# Reading an interface: mutations in a minibinder against a hemerythrin-like protein

The target is a hemerythrin-like domain-containing protein from Fundidesulfovibrio magnetotacticus; the sequence shown may be only one domain of it. Proteins of this family are typically helical bundles, and many bind iron.

Target sequence: MPGSTEELFKLIEWKSEYDCAVRTLNCQHKDTAIFLNKWFTDIKLQRIKQGRVATYLDDKIQYFEHFCSQHFAFEEDVITILCTRFKFNPEHYEKHIACHKNFYSSLLKVLAEQISYFKKHGDTTTIEDLIGDSLKDISRWWFYHITTGERRTGGVSDNEYRSYINSFSPHQKIDLLNEIVSKSHLPD

The site is a largely helical surface. One part includes Arg23, Thr24, Cys27, Gln28 and Asp31. Another includes Tyr63, His66, Phe67, Gln70 and Phe74. A third runs from Pro170 to Asp188, mixing greasy residues such as Ile174, Leu177, Val181 and Leu186 with charged ones such as Lys173, Asp175 and Asp188.

The binder is a 67-residue minibinder. Its first and third helices make most of the contacts, and the loop before the third helix adds a few more.

Starting binder sequence: ELIRRARRLLRRVRRMMERAEERSGYSIDDLDDDDFYPGSSDYFALQMLKYMIDEAEELLEELEKSE

The two are predicted to dock like this:
């Protein structure tokens, strides 16, 4: 499509300066931005087929809850390795765990409740207002969590461990990647 | 040396990908397939291993350039 652009609302605009030296984390963070932008755009531009909105929202929230669970677990494993093998600040781990728990209880729970409300009552006007606002709040949380975070995430951000990993030598990076693989619950 | 260690890491993650594909019955090419269940633990395992393989390949390429 020469000269054409698809309309996409960008709640998070990804920039390479947010990258750290662990590609898996970068890709997961970028995937979140892409997912939330697309979800918000679908709602805002009413791209969901009439009669399929409840199924669409169920699929999206189920995927997002599972993705967050997997990403937070992976990130917490990386931080654990940094603290136990690479002398990173162990207080960062405790604060980071608390930050993830707060996200579940304050933001994800609210979104899930709004989707439940829609399924029960079917109010299209309410769905655009309530869910759209929740996606904006969630996107803002993810942006601050990935970048600066401290004001909105209880005084912790990915920036601290990102700066630490970005200073690693190739030797340290290979050691880190091997520890990540060993800590995974995947067949080795 | 660093290159040998990077090659060993890459072989390790490729082997893990093969085992993950065998366990799930899916391949890395199925990640965009409509029939693949994107919310499953198998989906995320394949995706994570793909990213680790890409990272190990990039690291090895960078190290070989500096020789």
């Amino acid at each position: 499509m020469p000269g054409s652009t698809e309309e996409l609302f960008k709640l998070i605009e990804w920039k390479s300066e947010y990258d750290c030296a662990v590609r898996t984390l970068n890709c997961q963070h970028k995937d979140t931005a892409i997912f939330l932008n697309k979800w918000f755009t679908d709602i805002k531009l009413q791209r969901i087929k009439q009669g399929r909105v409840a199924t669409y929202l169920d699929d999206k929230i189920q995927y997002f809850e599972h993705f967050c669970s997997q990403h937070f677990a992976f990130e917490e494993d990386v931080i654990t390795i940094l603290c136990t093998r690479f002398k990173f600040n162990p207080e960062h781990y405790e604060k980071h765990i608390a930050c993830h728990k707060n996200f579940y209880s304050s933001l994800l729970k609210v979104l899930a409740e709004q989707i439940s409300y829609f399924k029960k009552h079917g109010d299209t006007t309410t769905i655009e207002d309530l869910i759209g606002d929740s996606l904006k709040d969630i996107s803002r949380w993810w942006f601050y969590h990935i970048t600066t975070g401290e004001r909105r995430t209880g005084g912790v951000s990915d920036n601290e461990y990102r700066s630490y990993i970005n200073s690693f030598s190739p030797h340290q990076k290979i050691d880190l990647l091997n520890e990540i693989v060993s800590k995974s619950h995947l067949p080795d | 040396e660093l290159i040998r260690r990077a090659r060993r890491l890459l072989r390790r993650v490729r082997r893990m990908m093969e085992r993950a594909e065998e366990r799930s019955g899916y391949s890395i090419d199925d990640l965009d397939d409509d029939d693949f269940y994107p919310g499953s633990s198998d989906y995320f395992a394949l995706q994570m291993l793909k990213y680790m393989i890409d990272e190990a390949e990039e690291l090895l390429e960078e190290l070989e350039k500096s020789e």

All structures and binding outcomes here are computed; none has been measured in a lab. Each variant is compared with the current lead, the best design so far, which at first is the starting binder.

## Variant 1: D54P + E55L

Asp54 and Glu55 are neighbors on the binder's third helix. What happens when they become proline and leucine?

Result: The pair is predicted to be strongly deleterious, so the current lead stays as it is. Asp54 packs against target Arg23, and Pro54 hardly reaches it. Glu55 forms a salt bridge with target Lys173, bonds to the backbone of Arg23 and packs on Val22 and Leu177; Leu55 keeps only Leu177. A likely reason is lost negative charge beside two basic target residues, though the pair cannot show which mutation costs more.

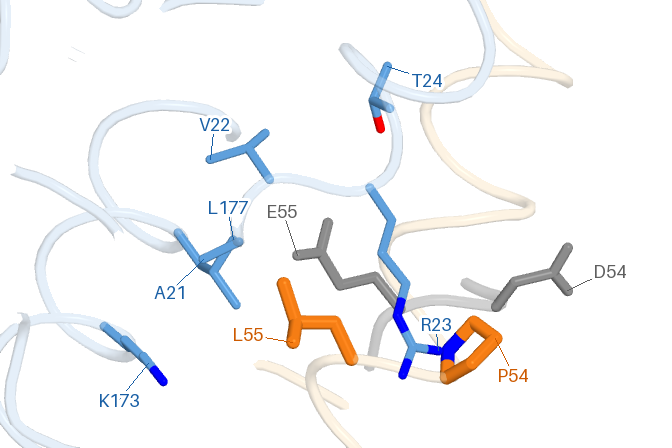
Close-up of D54P and E55L, with the old side chains gray, the new ones orange and target residues blue, including Arg23, Lys173 and Leu177. Each close-up shows one of several predicted models, with close polar atoms joined by dashes; the description keeps to bonds found in a majority of the models.

## Variant 2: A6L + F44Y

Here Ala6 on the first helix becomes a larger leucine, and Phe44 on the third helix gains a hydroxyl as tyrosine. Does the combination help?

Result: It is expected to reduce affinity, and neither mutation is kept. Leu6 does gain packing on target Ile174, which Ala6 only grazes. Phe44, however, sits among target Tyr63, His66, Phe67 and Gln70, while Tyr44 packs on Gln70 alone. The added polar group may suit this mostly aromatic pocket less well, but the two effects are not separated.

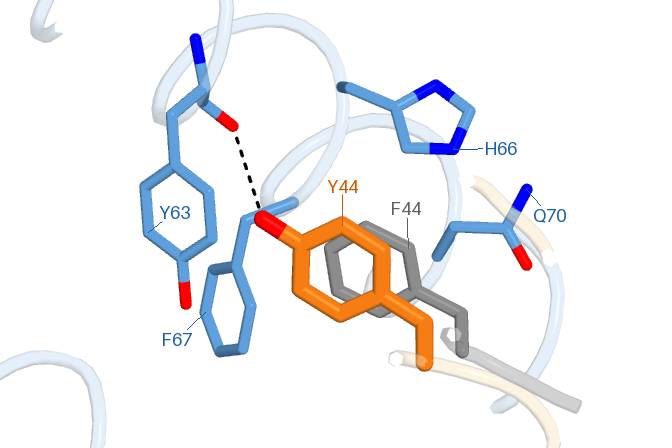
Close-up of F44Y with target Tyr63, His66, Phe67 and Gln70.

## Variant 3: Y43M + E55M

Both positions lie on the third helix, and both receive methionine. Can a flexible, greasy side chain serve at each?

Result: The double mutation is predicted to be deleterious, leaving the current lead in place. Tyr43 makes only slight contact with target Tyr63, and Met43 makes none that lasts. Met55 still packs on target Val22, Arg23 and Leu177, but it loses Glu55's salt bridge with Lys173 and its bond to the Arg23 backbone. Packing without charge is probably a poor exchange here, with Y43M's share unknown.

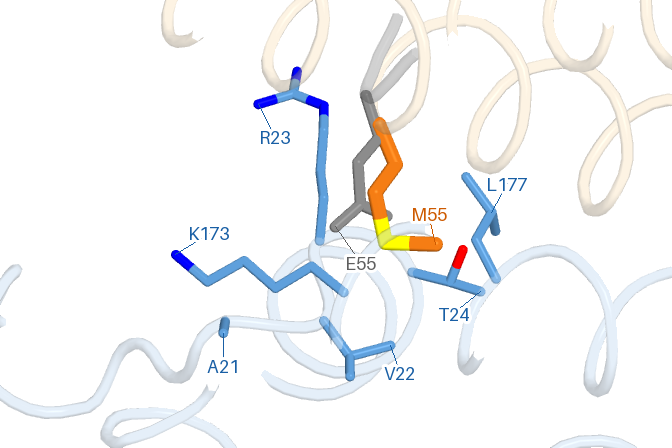
Close-up of E55M with target residues including Val22, Arg23, Lys173 and Leu177.

## Variant 4: Y51R + M52R

Tyr51 and Met52 sit side by side on the third helix. What do two arginines do in their place?

Result: A large loss of affinity is expected, and the pair is dropped. Arg51 keeps Tyr51's packing on target Thr24 and Cys27, and exchanges its hydrogen bond to Asp31 for a salt bridge. Met52 packs on target Leu177 and Val181, whereas Arg52 moves to Phe74 and Ile180. Since position 51 keeps its partners, placing a charge at greasy position 52 is the likelier problem, though this remains unproven.

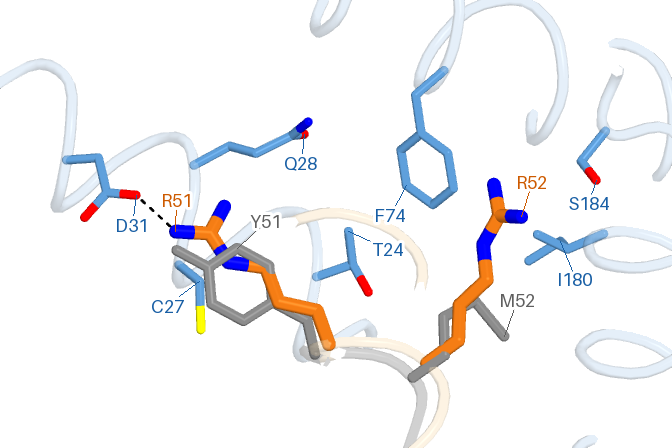
Close-up of Y51R and M52R with target residues including Thr24, Cys27, Asp31, Phe74 and Ile180.

## Variant 5: G39S

Gly39 lies in the loop before the third helix and has no side chain to offer. Does a small hydroxyl-bearing one change anything?

Result: This single mutation is predicted to be beneficial, and G39S becomes part of the current lead. Gly39 offers one backbone hydrogen bond to target His66. Ser39 bonds to His66 and to the backbone of Gln62, and also packs on Gln62. Nearby, binder Tyr37 gains packing on target Phe35, while Arg12 gives up a bond to Asn178. The likely gain is a small polar group facing polar partners.

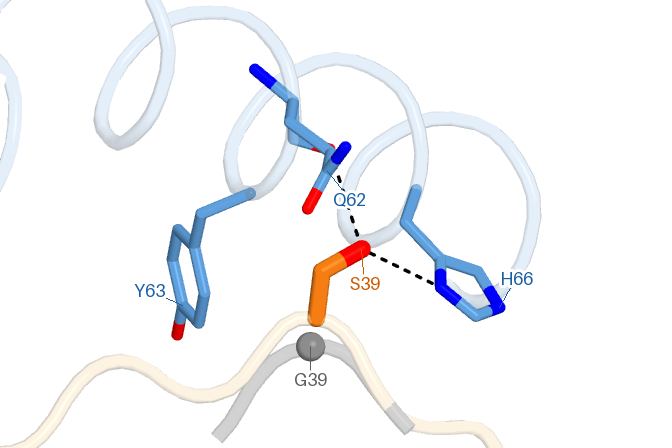
Close-up of G39S with target Gln62, Tyr63 and His66.

## Variant 6: M16A + P38G

Met16 belongs to the first helix and Pro38 to the loop beside Ser39. How does the lead respond when both are trimmed?

Result: The double mutation is expected to reduce affinity, so the G39S design remains the lead. Met16 covers target Val181, Leu186, Pro187 and Asp188; Ala16 barely meets Pro187. Position 38 only brushes Tyr63 before and after, yet Ser39 loses its hydrogen bonds to Gln62 and His66. Alanine is probably too short to cover that greasy patch, but P38G may contribute too.

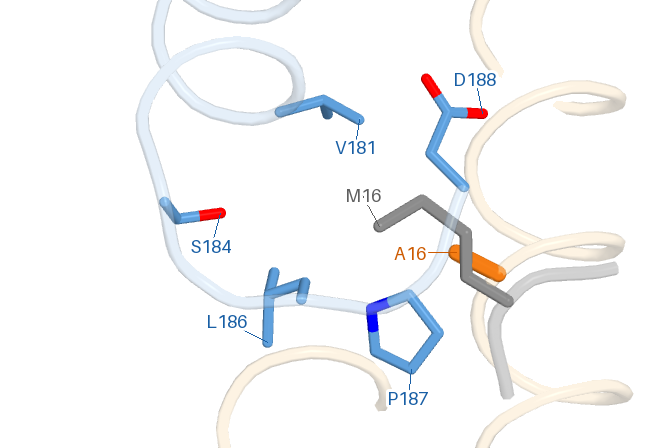
Close-up of M16A with target residues including Val181, Leu186, Pro187 and Asp188.

## Variant 7: F44M + Q47E

On the third helix, Phe44 swaps its ring for a flexible chain, and Gln47 becomes acidic. Is the interface indifferent to these changes?

Result: No; the pair is predicted to be deleterious and is not carried forward. Met44 still packs on target Tyr63, His66, Phe67 and Gln70, so listed contacts at that position explain nothing. At position 47, a hydrogen bond to target Asp31 gives way to a glutamate close to the same acid. Repulsion between like charges is a plausible cause, although losing the aromatic ring cannot be excluded.

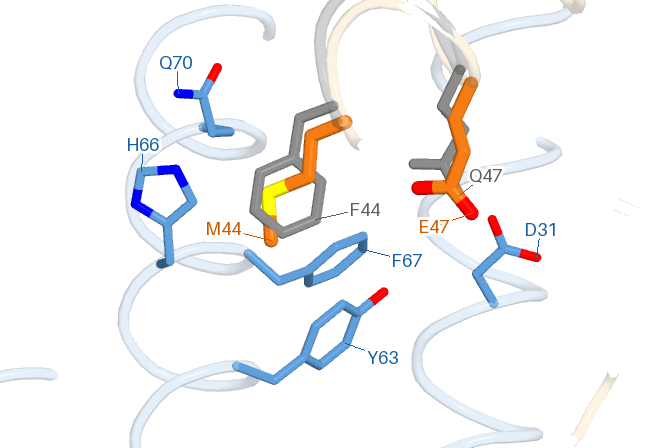
Close-up of F44M and Q47E with target Asp31, Tyr63, His66, Phe67 and Gln70.

## Variant 8: A6I

Ala6 is on the first helix, at the edge of the contact surface. Does a branched, greasy side chain there matter by itself?

Result: The mutation is predicted to be neutral, and the current lead keeps Ala6. Ile6 packs on target Ile174, which alanine only skims, and binder Leu9 picks up Val181. Meanwhile, Leu2 loses its packing on Pro170. The gains and the loss may roughly cancel.

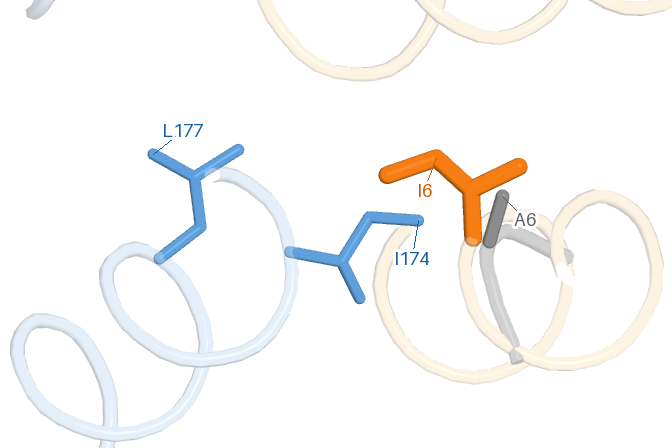
Close-up of A6I with target Ile174 and Leu177.

## Variant 9: E58D

Glu58, on the third helix, is shortened by one carbon while keeping its charge. Is the length important?

Result: Apparently not: E58D is predicted to be neutral, and the lead is unchanged. Glu58 forms a salt bridge with target Arg23, and Asp58 forms the same one. The preserved charge probably accounts for the similar outcome.

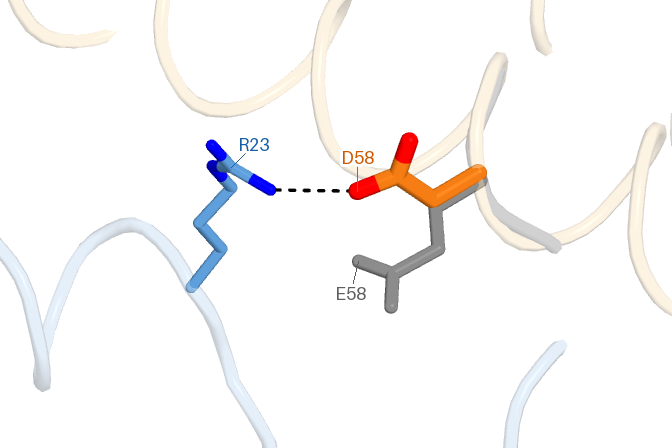
Close-up of E58D with target Arg23.

## Variant 10: R5H + E58D

E58D returns, now joined by a change of Arg5 to histidine on the first helix. What does the pair do?

Result: Together they are expected to enhance affinity, and both enter the current lead alongside G39S. Arg5 packs on target Ile174 and pairs with Asp175; His5 keeps the packing but loses the salt bridge. Asp58 still pairs with Arg23. Elsewhere, Met48 gains Leu186 and Met52 gains Leu177, but Glu55 loses its salt bridge with Lys173. Because E58D alone is neutral, R5H is implicated, though it is never tested by itself, and the contacts do not clearly explain the gain.

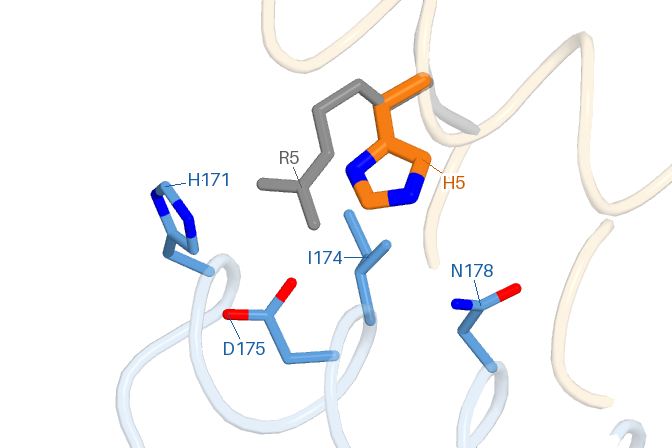
Close-up of R5H with target His171, Ile174, Asp175 and Asn178.

## Variant 11: M48L + E55M

Both sites are on the third helix of the new lead. Can leucine replace Met48 while methionine replaces Glu55?

Result: The pair is predicted to be strongly deleterious, and the lead stands. Leu48 keeps target Phe74 and Leu186 but loses Thr24. Met55 keeps Leu177 but loses its packing on Arg23 and the hydrogen bond to that residue's backbone. Removing the acid beside Arg23 is a reasonable suspect, with M48L's share unresolved.

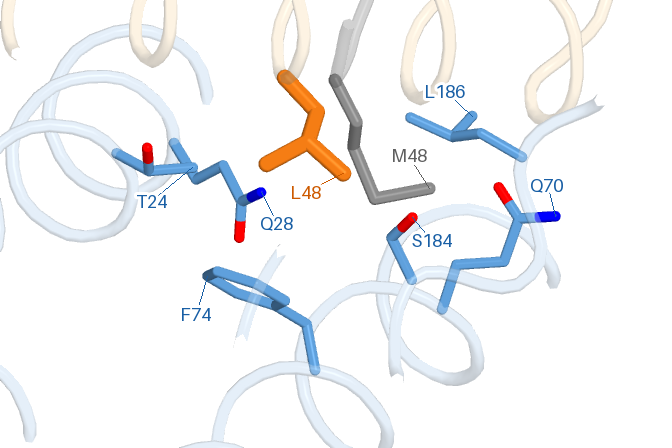
Close-up of M48L with target residues including Thr24, Phe74 and Leu186.

## Variant 12: L2F + F44Y

Leu2, near the start of the first helix, becomes phenylalanine, while F44Y appears again in a new partnership. Does tyrosine fare differently here?

Result: The combination is expected to reduce affinity, and the lead keeps Leu2 and Phe44. Tyr44 gains hydrogen bonds to target Gln28 and the Gln70 backbone, yet loses Tyr63, His66 and Phe67. Phe2 holds His171 but not Ile174. The new polar contacts probably do not repay the lost greasy packing, whichever mutation weighs more.

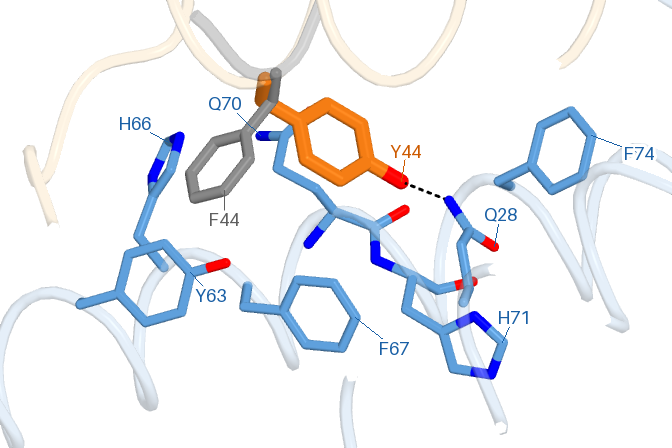
Close-up of F44Y with target residues including Gln28, Tyr63, His66, Phe67 and Gln70.

## Variant 13: S40G + M48Q

Ser40 sits in the loop, and Met48 on the third helix. What follows from losing one side chain and making the other polar?

Result: The variant is predicted to be deleterious, so neither mutation advances. Gln48 keeps target Thr24 but drops Phe74 and Leu186. Position 40 only grazes His66 in both versions, while neighboring Ser39 loses its contacts with Gln62 and His66. A polar amide is likely a poor match for Phe74 and Leu186, but S40G may also disturb the loop.

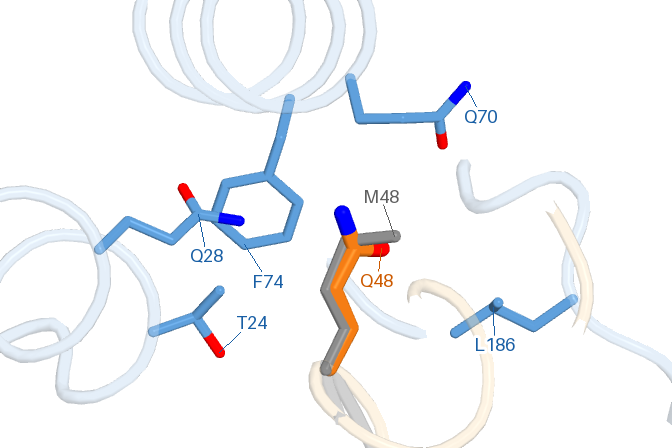
Close-up of M48Q with target residues including Thr24, Phe74 and Leu186.

## Variant 14: R19S + F44W

Arg19 on the first helix becomes a short serine, and Phe44 on the third becomes the bulkier tryptophan. Is this pairing tolerated?

Result: It is expected to reduce affinity greatly, and the lead is retained. Arg19 packs on target Asp188 and bonds to its backbone; Ser19 scarcely touches it. Trp44 holds only Phe67 of Phe44's four partners, and Ser39 again loses Gln62 and His66. Tryptophan may simply be too large for the pocket, but R19S removes contacts as well.

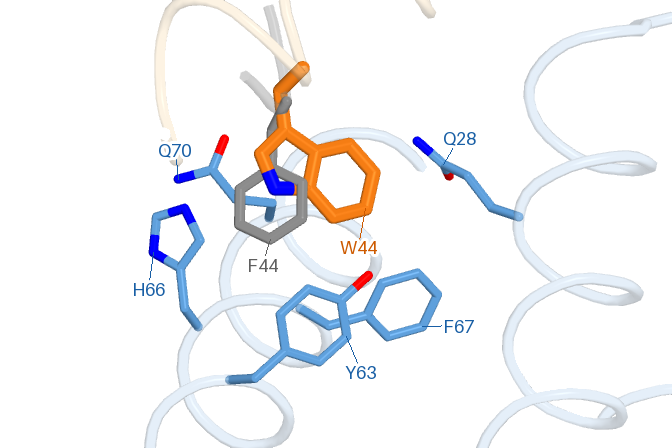
Close-up of F44W with target Gln28, Tyr63, His66, Phe67 and Gln70.

## Variant 15: M52L

Met52 lies on the third helix and is changed alone to leucine, another greasy residue. Are the two interchangeable?

Result: They are not, by prediction: M52L is deleterious, and Met52 stays in the lead. Methionine packs on target Phe74, Leu177 and Leu186. Leucine loses Phe74 and makes only faint contact with the other two. Its shorter side chain probably fills this space less well.

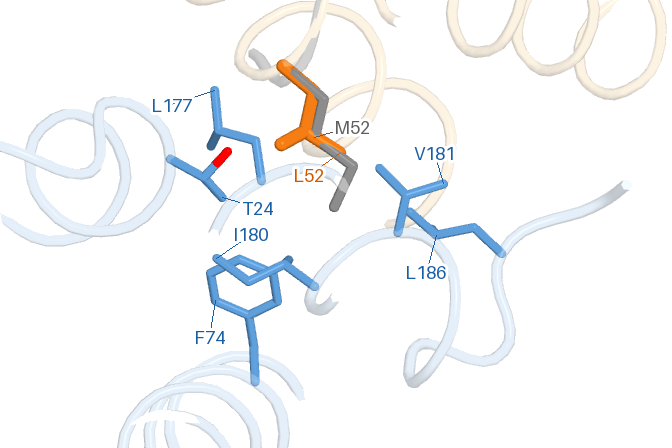
Close-up of M52L with target residues including Phe74, Leu177, Val181 and Leu186.

## Variant 16: R12Q + E55Q

Arg12 on the first helix and Glu55 on the third both become glutamine, which is polar but uncharged. Is polarity enough?

Result: The pair is predicted to be deleterious, and both charged residues remain in the lead. Arg12 pairs with target Asp188, bonds to Ser182 and packs on Val181; Gln12 only brushes Val181. Gln55 keeps its packing and its bond to the Arg23 backbone, even adding one to Ala21. The lost charges are the probable cause, in unknown proportion.

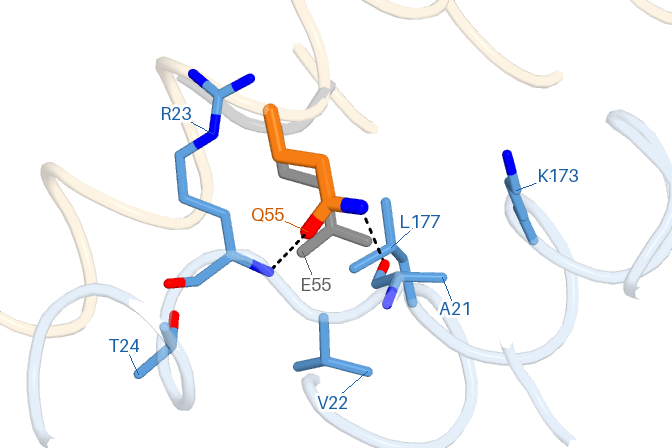
Close-up of E55Q with target residues including Ala21, Arg23 and Leu177.

## Variant 17: P38I

Pro38, in the loop next to Ser39, is replaced alone by isoleucine. Can a position with so little direct contact matter?

Result: It can: P38I is expected to reduce affinity, and the lead keeps proline. Pro38 itself barely meets target Tyr63, and Ile38 makes no lasting contact. Around it, Tyr37 loses Phe35 and Tyr63, and Ser39 loses its bond to the Gln62 backbone. Proline's rigidity may help hold the loop in place.

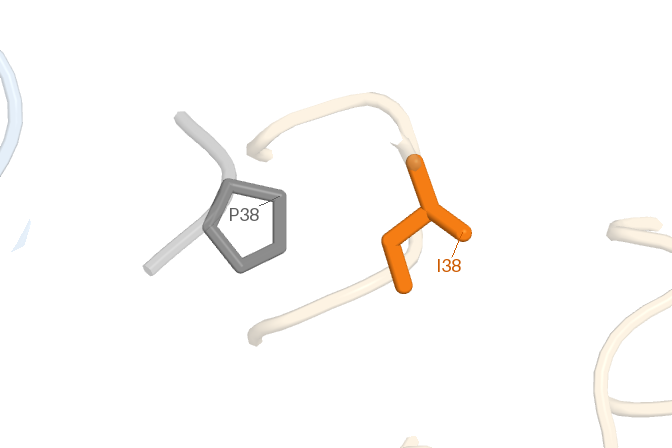
Close-up of P38I, with the old binder laid onto the new pose and no target residue close enough to be drawn.

## The best design and what this target wants

The overall best design is the starting binder with G39S, R5H and E58D.

Best binder sequence: ELIRHARRLLRRVRRMMERAEERSGYSIDDLDDDDFYPSSSDYFALQMLKYMIDEAEDLLEELEKSE

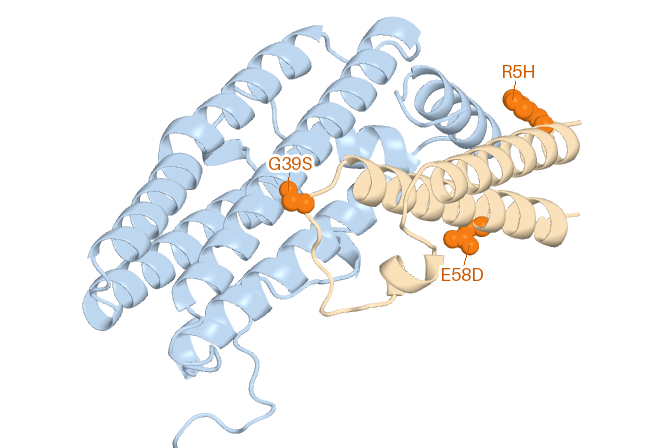
The whole final complex, with the target pale blue, the binder pale orange and side chains that differ from the start shown as orange spheres.

The predictions favor a greasy core on the third helix. Met52 has the clearest support, since leucine alone is worse there. Phe44 fits the pocket of target Tyr63, His66, Phe67 and Gln70, and no design with tyrosine, methionine or tryptophan there improves, though each came with a second mutation. Met48 and, on the first helix, Met16 also look worth keeping, with the same doubt.

Around that core, charge should match the target. An acid at position 58 pairs with target Arg23, and aspartate and glutamate serve equally well. Glu55 also appears valuable, as leucine, methionine and glutamine all appear in weaker designs, but never alone. Arg12 and Arg19 face target Asp188 and are sensible to retain, while a new acid near Asp31 is best avoided.

In the loop, the predictions favor serine at position 39 for Gln62 and His66, with proline kept beside it. Histidine at position 5 is promising, but has been seen only with E58D. Extra bulk at position 6 earns nothing by itself. New contacts alone are a poor guide: several weaker variants gain some while losing better-suited ones.